# Fitting a Nanobody to an Acidic Helical Face

How does a binder cover exposed hydrophobic side chains when carboxylates lie right beside them? Burying the former is favorable, but stripping water from the latter costs energy unless polar partners take its place. That was the problem posed by a helical face of subunit IIA of the PTS lactose/cellobiose transporter from Symbiopectobacterium. Every structure and outcome here is a model's prediction, plausible but unconfirmed by measurement.

The target: MVKAEEAAMEILVNADESRSLCLEALQAARHGQVEQANALMTSADRFARVAHQVQTQLVARETVVPMTSIMAHAQDHLMTSLLVRELANEMLHLYQR

The starting nanobody: QLQLVESGGGLVQAGGSLRLSCTASGSTARMGWFRQGPGKEREFVASISVNNGSTYYVDSVKGRFTISRDNAKNTLYLQMNSLKSEDTAVYYCAAFTVTRDLAYLHWGKGTRVTVSS

This is the structural model for those sequences.
Amino acid sequence: MVKAEEAAMEILVNADESRSLCLEALQAARHGQVEQANALMTSADRFARVAHQVQTQLVARETVVPMTSIMAHAQDHLMTSLLVRELANEMLHLYQR
Amino acid sequence: QLQLVESGGGLVQAGGSLRLSCTASGSTARMGWFRQGPGKEREFVASISVNNGSTYYVDSVKGRFTISRDNAKNTLYLQMNSLKSEDTAVYYCAAFTVTRDLAYLHWGKGTRVTVSS
């Protein structure tokens, strides 16, 4: 379905943006820029939530969601971005010691 | 508003090649191509991440089409080789922009590709 493939792209873009911001936040923290790192993590959180919301809304609306190759790719990126976000938060606490 | 300007469509014989271009007027996070053939729904063709360059293709074009991007020019390309009549479609550039904490999907007006026998 065209709509499912568009949703997959939306999940991908939001998950990837969240992951990039988490990594950027760690870079900022390594350079002592704690306020910048926290702002970047706040932005990363918003993108992660949108990616998850798109996934949740798709499943709630559709009786059958086709598992196209792009949708499988999107699911992988969503799960890994959520993990990266959790780890980045813990690593930021280590830098702030 | 982001503007997407496609070019490069045209008439080509089966087995031939075309290169489509799409220039974005501003920053994008992910870009891609969709196409709509006569009497068909719009379908996904390929996408590329602006940040890390990762690509994804629908199975029917793998090995024949190559998506790429010139970041300095904000220009997306689709190199289409070994064209078949079933590739005849209007090809649409698609892009996501990121504003604050939200991504928006934008569409170009399309460029027509006709593959003749």
């Amino acid at each position: 379905m065209v709509k499912a493939e568009e949703a997959a792209m939306e999940i991908l873009v939001n998950a990837d943006e969240s992951r990039s911001l988490c990594l950027e936040a760690l870079q900022a923290a390594r350079h002592g820029q704690v306020e910048q790192a926290n702002a970047l993590m706040t932005s990363a959180d918003r993108f992660a939530r949108v990616a998850h919301q798109v996934q949740t809304q798709l499943v709630a609306r559709e009786t059958v969601v086709p598992m196209t190759s792009i949708m499988a790719h999107a699911q992988d990126h969503l799960m890994t971005s959520l993990l990266v976000r959790e780890l980045a938060n813990e690593m930021l606490h280590l830098y702030q010691r | 508003q982001l503007q997407l300007v496609e070019s490069g469509g045209g008439l080509v014989q089966a087995g031939g090649s075309l290169r489509l271009s799409c220039t974005a007027s501003g920053s994008t996070a992910r870009m891609g191509w969709f196409r709509q053939g006569p009497g068909k729904e719009r379908e996904f063709v390929a996408s590329i991440s602006v940040n890390n360059g990762s690509t994804y293709y629908v199975d029917s074009v793998k090995g024949r089409f190559t998506i790429s991007r010139d970041n300095a020019k904000n220009t997306l390309y689709l190199q289409m080789n070994s064209l078949k009549s079933e590739d005849t479609a209007v090809y649409y550039c698609a892009a996501f922009t990121v504003t604050r904490d939200l991504a928006y999907l934008h569409w170009g007006k399309g460029t027509r590709v006709t593959v003749s026998s």

Numbering is sequential along each chain, with no antibody scheme. Each step placed substitutions on the best design so far, the parent, and was judged against it.

## The central helix and its flanks

The first step put isoleucine in place of the binder's Phe96 and tyrosine in place of Asp101. The variant was predicted to bind far more weakly. Phe96 had rested against target Met9, Glu10 and Val13, while Asp101 had formed a salt bridge with target Arg46. An aromatic ring and a charge disappeared together, and without a reliable model of the new complex, neither could be singled out.

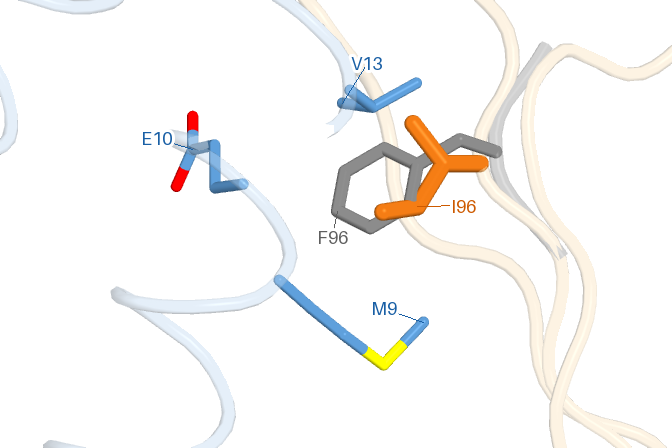
Isoleucine in place of Phe96, overlaid on the parent's pose, with the old side chain gray, the new one orange, and target Met9, Glu10 and Val13 blue. Dashes in these pictures mark polar contacts in a single prediction; some don't hold up in repeat predictions, and the text doesn't count them.

Alanine in place of Val98, with valine in place of Leu102, gave a predicted loss. Val98 had lain against target Glu17 and Phe47, and Leu102 had grazed target Phe47 and Val50. The smaller side chains may have covered that patch less well, though the variant's placement was uncertain.

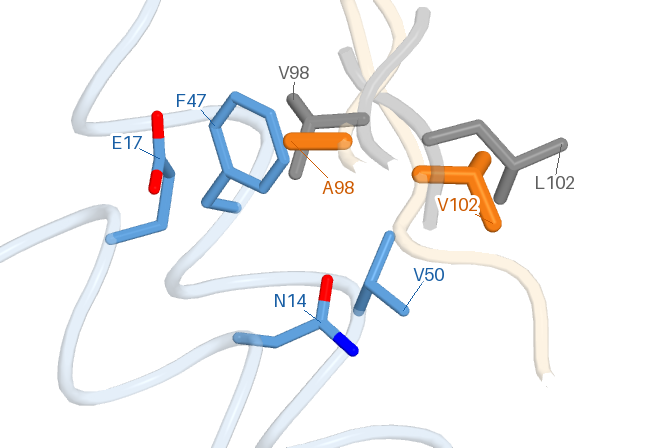
Alanine and valine in place of Val98 and Leu102, with target Asn14, Glu17, Phe47 and Val50.

Next came asparagine in place of Ala29 and arginine in place of Phe96, expected to make a much weaker binder. Ala29 had only brushed target Val13. No dependable arrangement emerged, but a charged group plausibly sat poorly where the ring had covered target Met9 and Val13, even with a glutamate nearby.

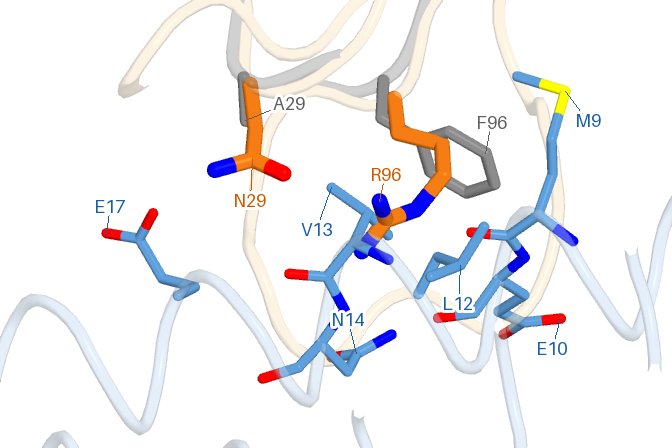
Arginine and asparagine in place of Phe96 and Ala29, overlaid on the parent's pose near target Met9, Glu10 and Val13.

Methionine in place of Phe96, again with tyrosine in place of Asp101, was far inferior by the score. The new contacts could not be assigned. A flexible hydrophobic chain may have been no match for a flat ring, although removing the salt bridge to target Arg46 could also have mattered.

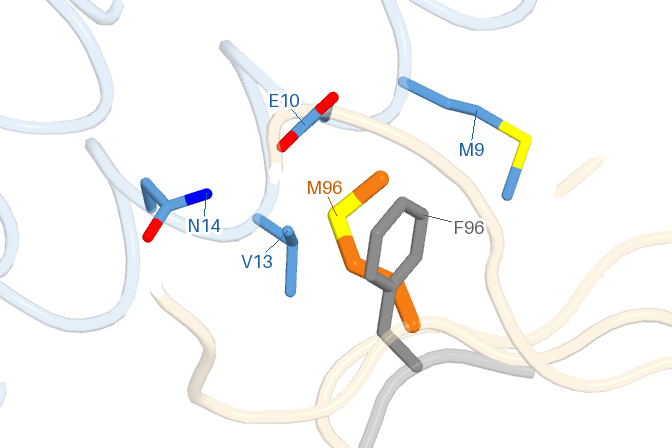
Methionine in place of Phe96, overlaid on the parent's pose near target Met9, Glu10, Val13 and Asn14.

Tryptophan in place of Ser47 and tyrosine in place of Val98 were predicted to impair binding severely. Ser47 had touched target Met9, and Val98 target Glu17 and Phe47. Bulky rings might have crowded those spaces, but the model offered no trustworthy complex to inspect.

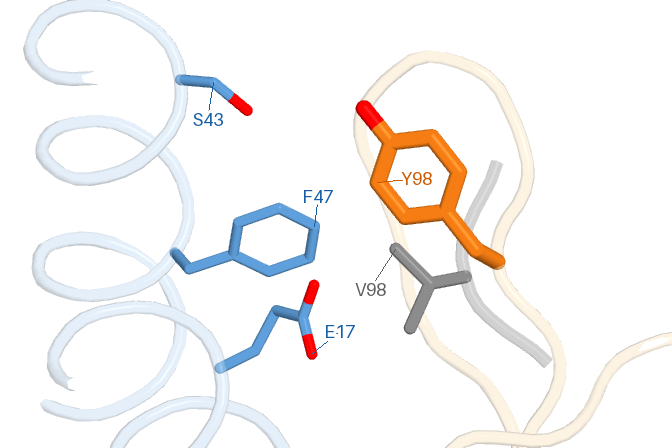
Tyrosine in place of Val98, overlaid on the parent's pose near target Glu17, Ser43 and Phe47.

With arginine in place of Tyr56 and serine in place of Ala103, the predicted loss was large. Tyr56 had leaned on target Ser69 and Ile70, hydrogen bonding to the latter's backbone, whereas Ala103 had scarcely reached the target. That made the missing ring the likelier cause, though the new geometry was unresolved.

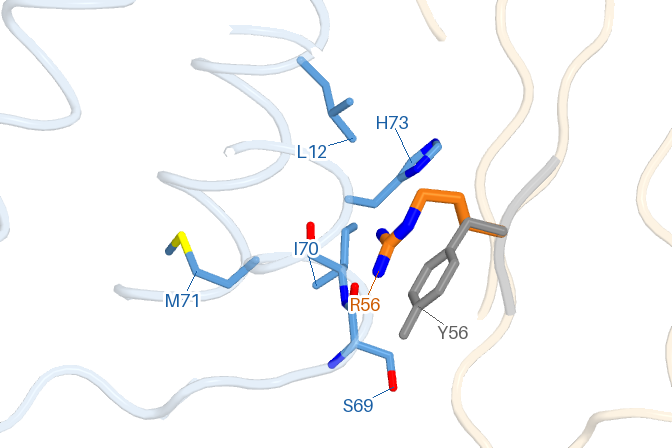
Arginine in place of Tyr56, overlaid on the parent's pose near target Ser69, Ile70 and His73.

Aspartate in place of Ser47 came with asparagine in place of Phe96, and this design was predicted to bind much more weakly. Both original residues had contacted target Met9, whose nonpolar side chain presumably offered little to a carboxylate or an amide. The variant could not be placed with confidence, and the starting design remained the parent.

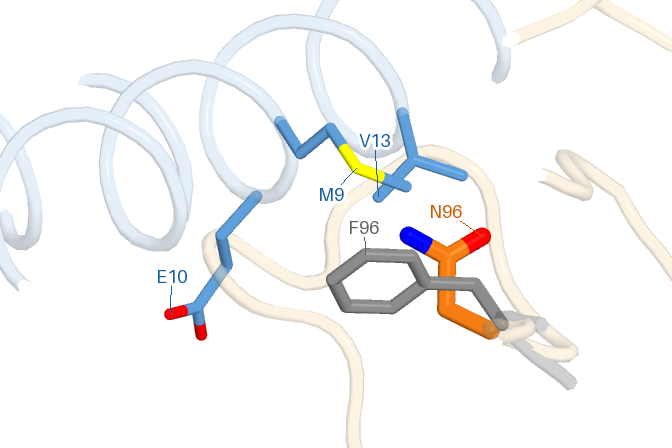
Asparagine in place of Phe96, overlaid on the parent's pose near target Met9, Glu10 and Val13.

## Along the target's row of carboxylates

The following step put arginine in place of Asn51 and glutamate in place of Ser54, for a predicted gain. Asn51 had only skimmed target Glu17 and Ser20. The longer Arg51 lay against Ser20 and formed salt bridges with target Glu17 and Glu24. Ser54 had lacked a steady partner, and Glu54 sat near a like charge, target Asp16, so the arginine seemed the likelier contributor. Elsewhere, binder Tyr56 gained a hydrogen bond to the backbone of target Ser69. Both substitutions were carried forward.

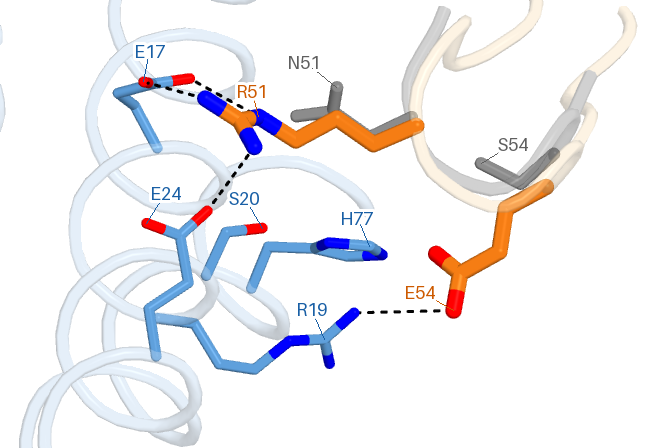
Arginine and glutamate in place of Asn51 and Ser54, with target Glu17, Arg19, Ser20, Glu24 and His77.

Leucine in place of Val98 and alanine in place of Arg100 left predicted binding essentially unchanged. Leu98 kept valine's contacts and also reached target Val13, while position 100 lost a backbone hydrogen bond with target Ser43. The effects may have cancelled, and the parent was retained.

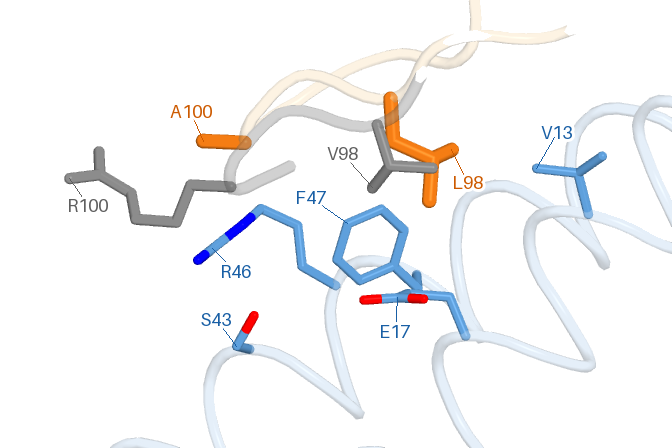
Leucine and alanine in place of Val98 and Arg100, with target Val13, Glu17, Ser43, Arg46 and Phe47.

Serine in place of Glu54, paired with threonine in place of Phe96, was expected to give a far weaker binder. Any repulsion from target Asp16 should have eased, yet no convincing complex formed in the model. Threonine was probably too small to cover target Met9 and Val13 as the ring had.

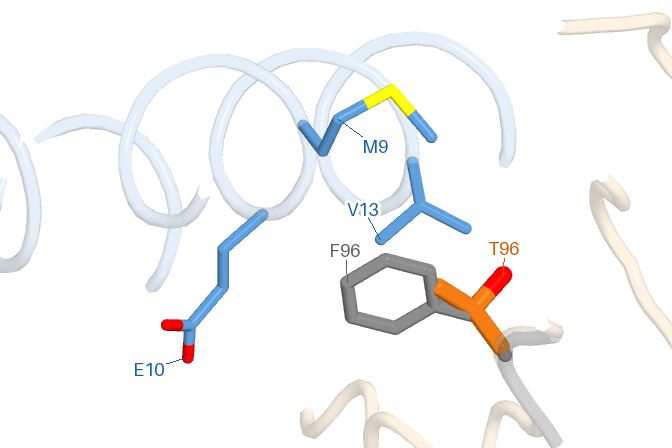
Threonine in place of Phe96, overlaid on the parent's pose near target Met9, Glu10 and Val13.

Lysine in place of Arg30 and arginine in place of Tyr56 were predicted to impair binding greatly. Arg30 had stretched over target Met9 and Leu12 and paired with Asp16, while Tyr56 had engaged target Ser69, Ile70 and His73. The new contacts were indeterminate. Lysine preserved the charge, so the missing guanidinium shape or the missing aromatic ring may have been responsible.

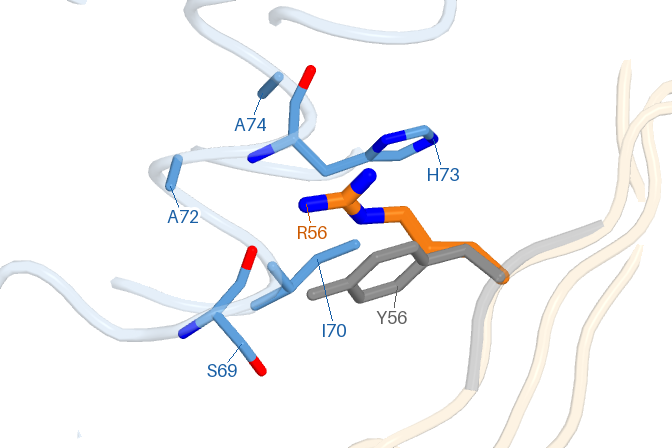
Arginine in place of Tyr56, overlaid on the parent's pose near target Ser69, Ile70, Ala72, His73 and Ala74.

Leucine in place of Val98 was then combined with serine in place of Ala103, and the design was predicted to bind more tightly. Leu98 again spanned target Val13, Glu17 and Phe47. Where alanine had made only glancing contact, Ser103 hydrogen bonded to target Glu10 and Asn14, plausibly compensating them for displaced water. Each substitution had appeared before with a different partner, but never alone, so the credit stayed with the pair. Both entered the parent.

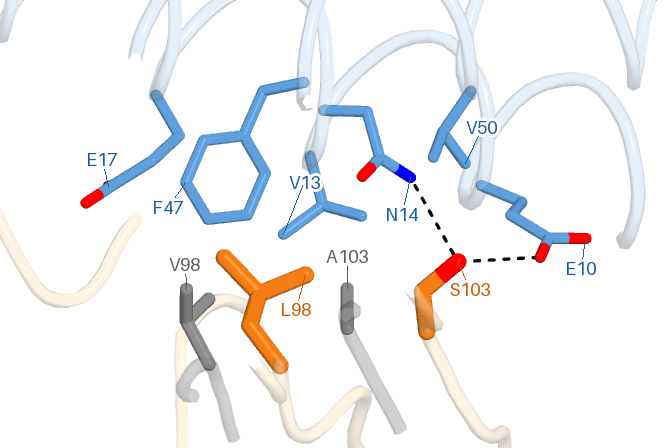
Leucine and serine in place of Val98 and Ala103, with target Glu10, Val13, Asn14, Glu17 and Phe47.

## Around target His73 and across to Glu10

Tryptophan in place of Tyr56, with glycine in place of Leu102, was superior by the score. Trp56 made the same contacts as tyrosine, hydrogen bonding to target Ser69 and lying against Ser69, Ile70 and His73. Gly102 just reached target Val50, where leucine had held no lasting contact. These contacts did not explain the result, though a broader ring or a more flexible loop might have helped. Both substitutions were kept.

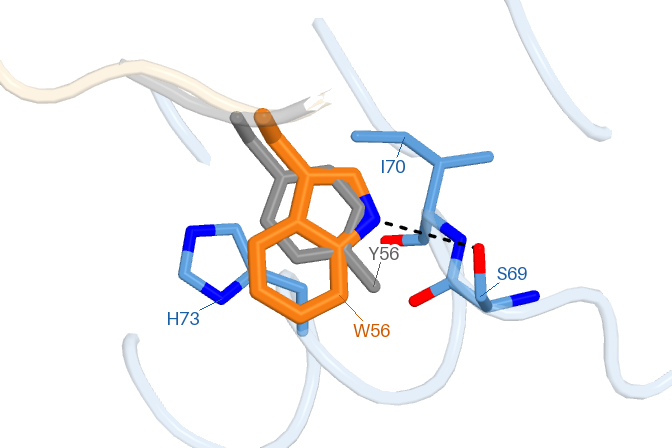
Tryptophan in place of Tyr56, with target Ser69, Ile70 and His73.

Isoleucine in place of Glu54 and alanine in place of Arg100 brought a large predicted loss. Despite sitting near like charges, Glu54 had by now hydrogen bonded to target His73, and Arg100 had made a backbone hydrogen bond with target Arg46. Ile54 found no regular partner, and Ala100 hardly met Arg46. The lost bonds may have outweighed any relief from repulsion.

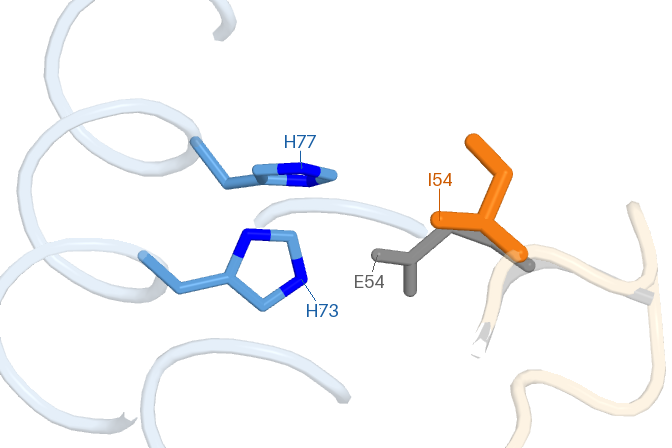
Isoleucine in place of Glu54, with target His73 and His77.

With asparagine in place of Ser103 and arginine in place of Leu105, the nanobody was expected to be a weaker binder. Arg105 kept leucine's contact with target Glu6 and added a salt bridge to Glu10. However, Asn103 lost serine's hydrogen bonds to target Glu10 and Asn14, and binder Arg51 lost its bridge to target Glu24. The added charge pairing apparently failed to compensate.

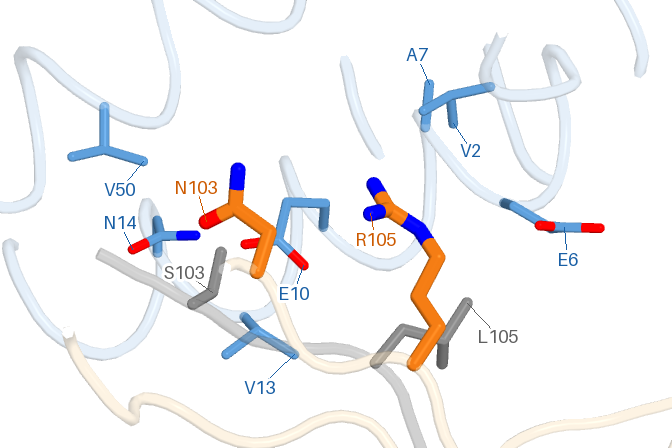
Arginine and asparagine in place of Leu105 and Ser103, with target Glu6, Glu10, Val13 and Asn14.

Glutamine in place of Arg30 and tyrosine in place of Trp56 were far inferior by the score. Gln30 still touched target Val13 but gave up Met9, Leu12 and the salt bridge to Asp16. Tyr56 met target Leu12, Ile70 and His73 without bonding to Ser69. Since tyrosine had served in earlier parents, suspicion fell mainly on losing the arginine.

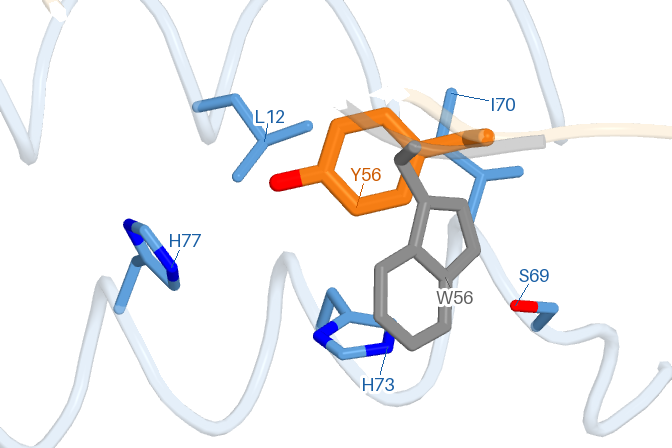
Tyrosine in place of Trp56, with target Leu12, Ser69, Ile70, His73 and His77.

Glutamine in place of Glu54, with histidine in place of Trp56, was predicted to impair binding. Gln54 preserved the hydrogen bond to target His73 without the negative charge. His56 stayed against target Ile70 and His73 but lost Ser69, perhaps because its smaller ring fell short. Binder Phe44 also lost a backbone hydrogen bond with target Glu5, and binder Arg51 its bridge to target Glu24. The parent stood.

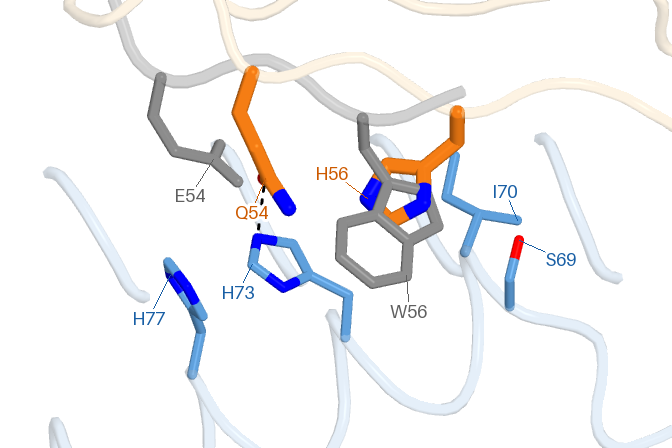
Histidine and glutamine in place of Trp56 and Glu54, with target Ser69, Ile70, His73 and His77.

## The whole interface

The best design of the series carried Arg51, Glu54, Trp56, Leu98, Gly102 and Ser103. It was predicted to bind far more tightly than the start, with a confidently modelled interface.

Its sequence: QLQLVESGGGLVQAGGSLRLSCTASGSTARMGWFRQGPGKEREFVASISVRNGETWYVDSVKGRFTISRDNAKNTLYLQMNSLKSEDTAVYYCAAFTLTRDGSYLHWGKGTRVTVSS

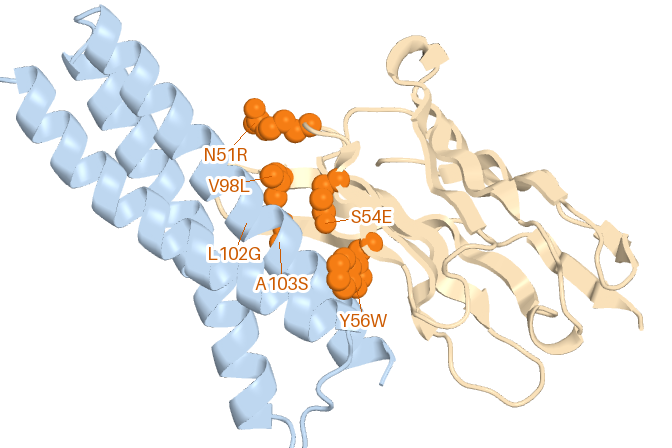
The final complex, with the target pale blue, the binder pale orange, and side chains differing from the start as orange spheres.

What, then, did this target want? At the center, the predictions favored an aromatic ring at binder position 96 over target Met9 and Val13, flanked by a medium-sized aliphatic residue at 98 against target Phe47. At binder position 56 they favored a large aromatic side chain able to hydrogen bond to target Ser69. The binder's Phe34, Phe44 and Trp107 added packing but were never varied.

Around that core, the predictions favored partners for the target's acids: binder Arg30 for Asp16, binder Arg51 for Glu17 and Glu24, and a small hydroxyl at binder position 103 for Glu10. A hydrogen bonding residue at 54 also appeared to suit target His73.

Because substitutions came in pairs, these preferences remained inferences. Within that limit, the predictions argued against replacing the binder's Phe96, putting arginine or histidine at 56, crowding 47 and 98 with large rings, or sacrificing hydrogen bonds merely to remove a like charge.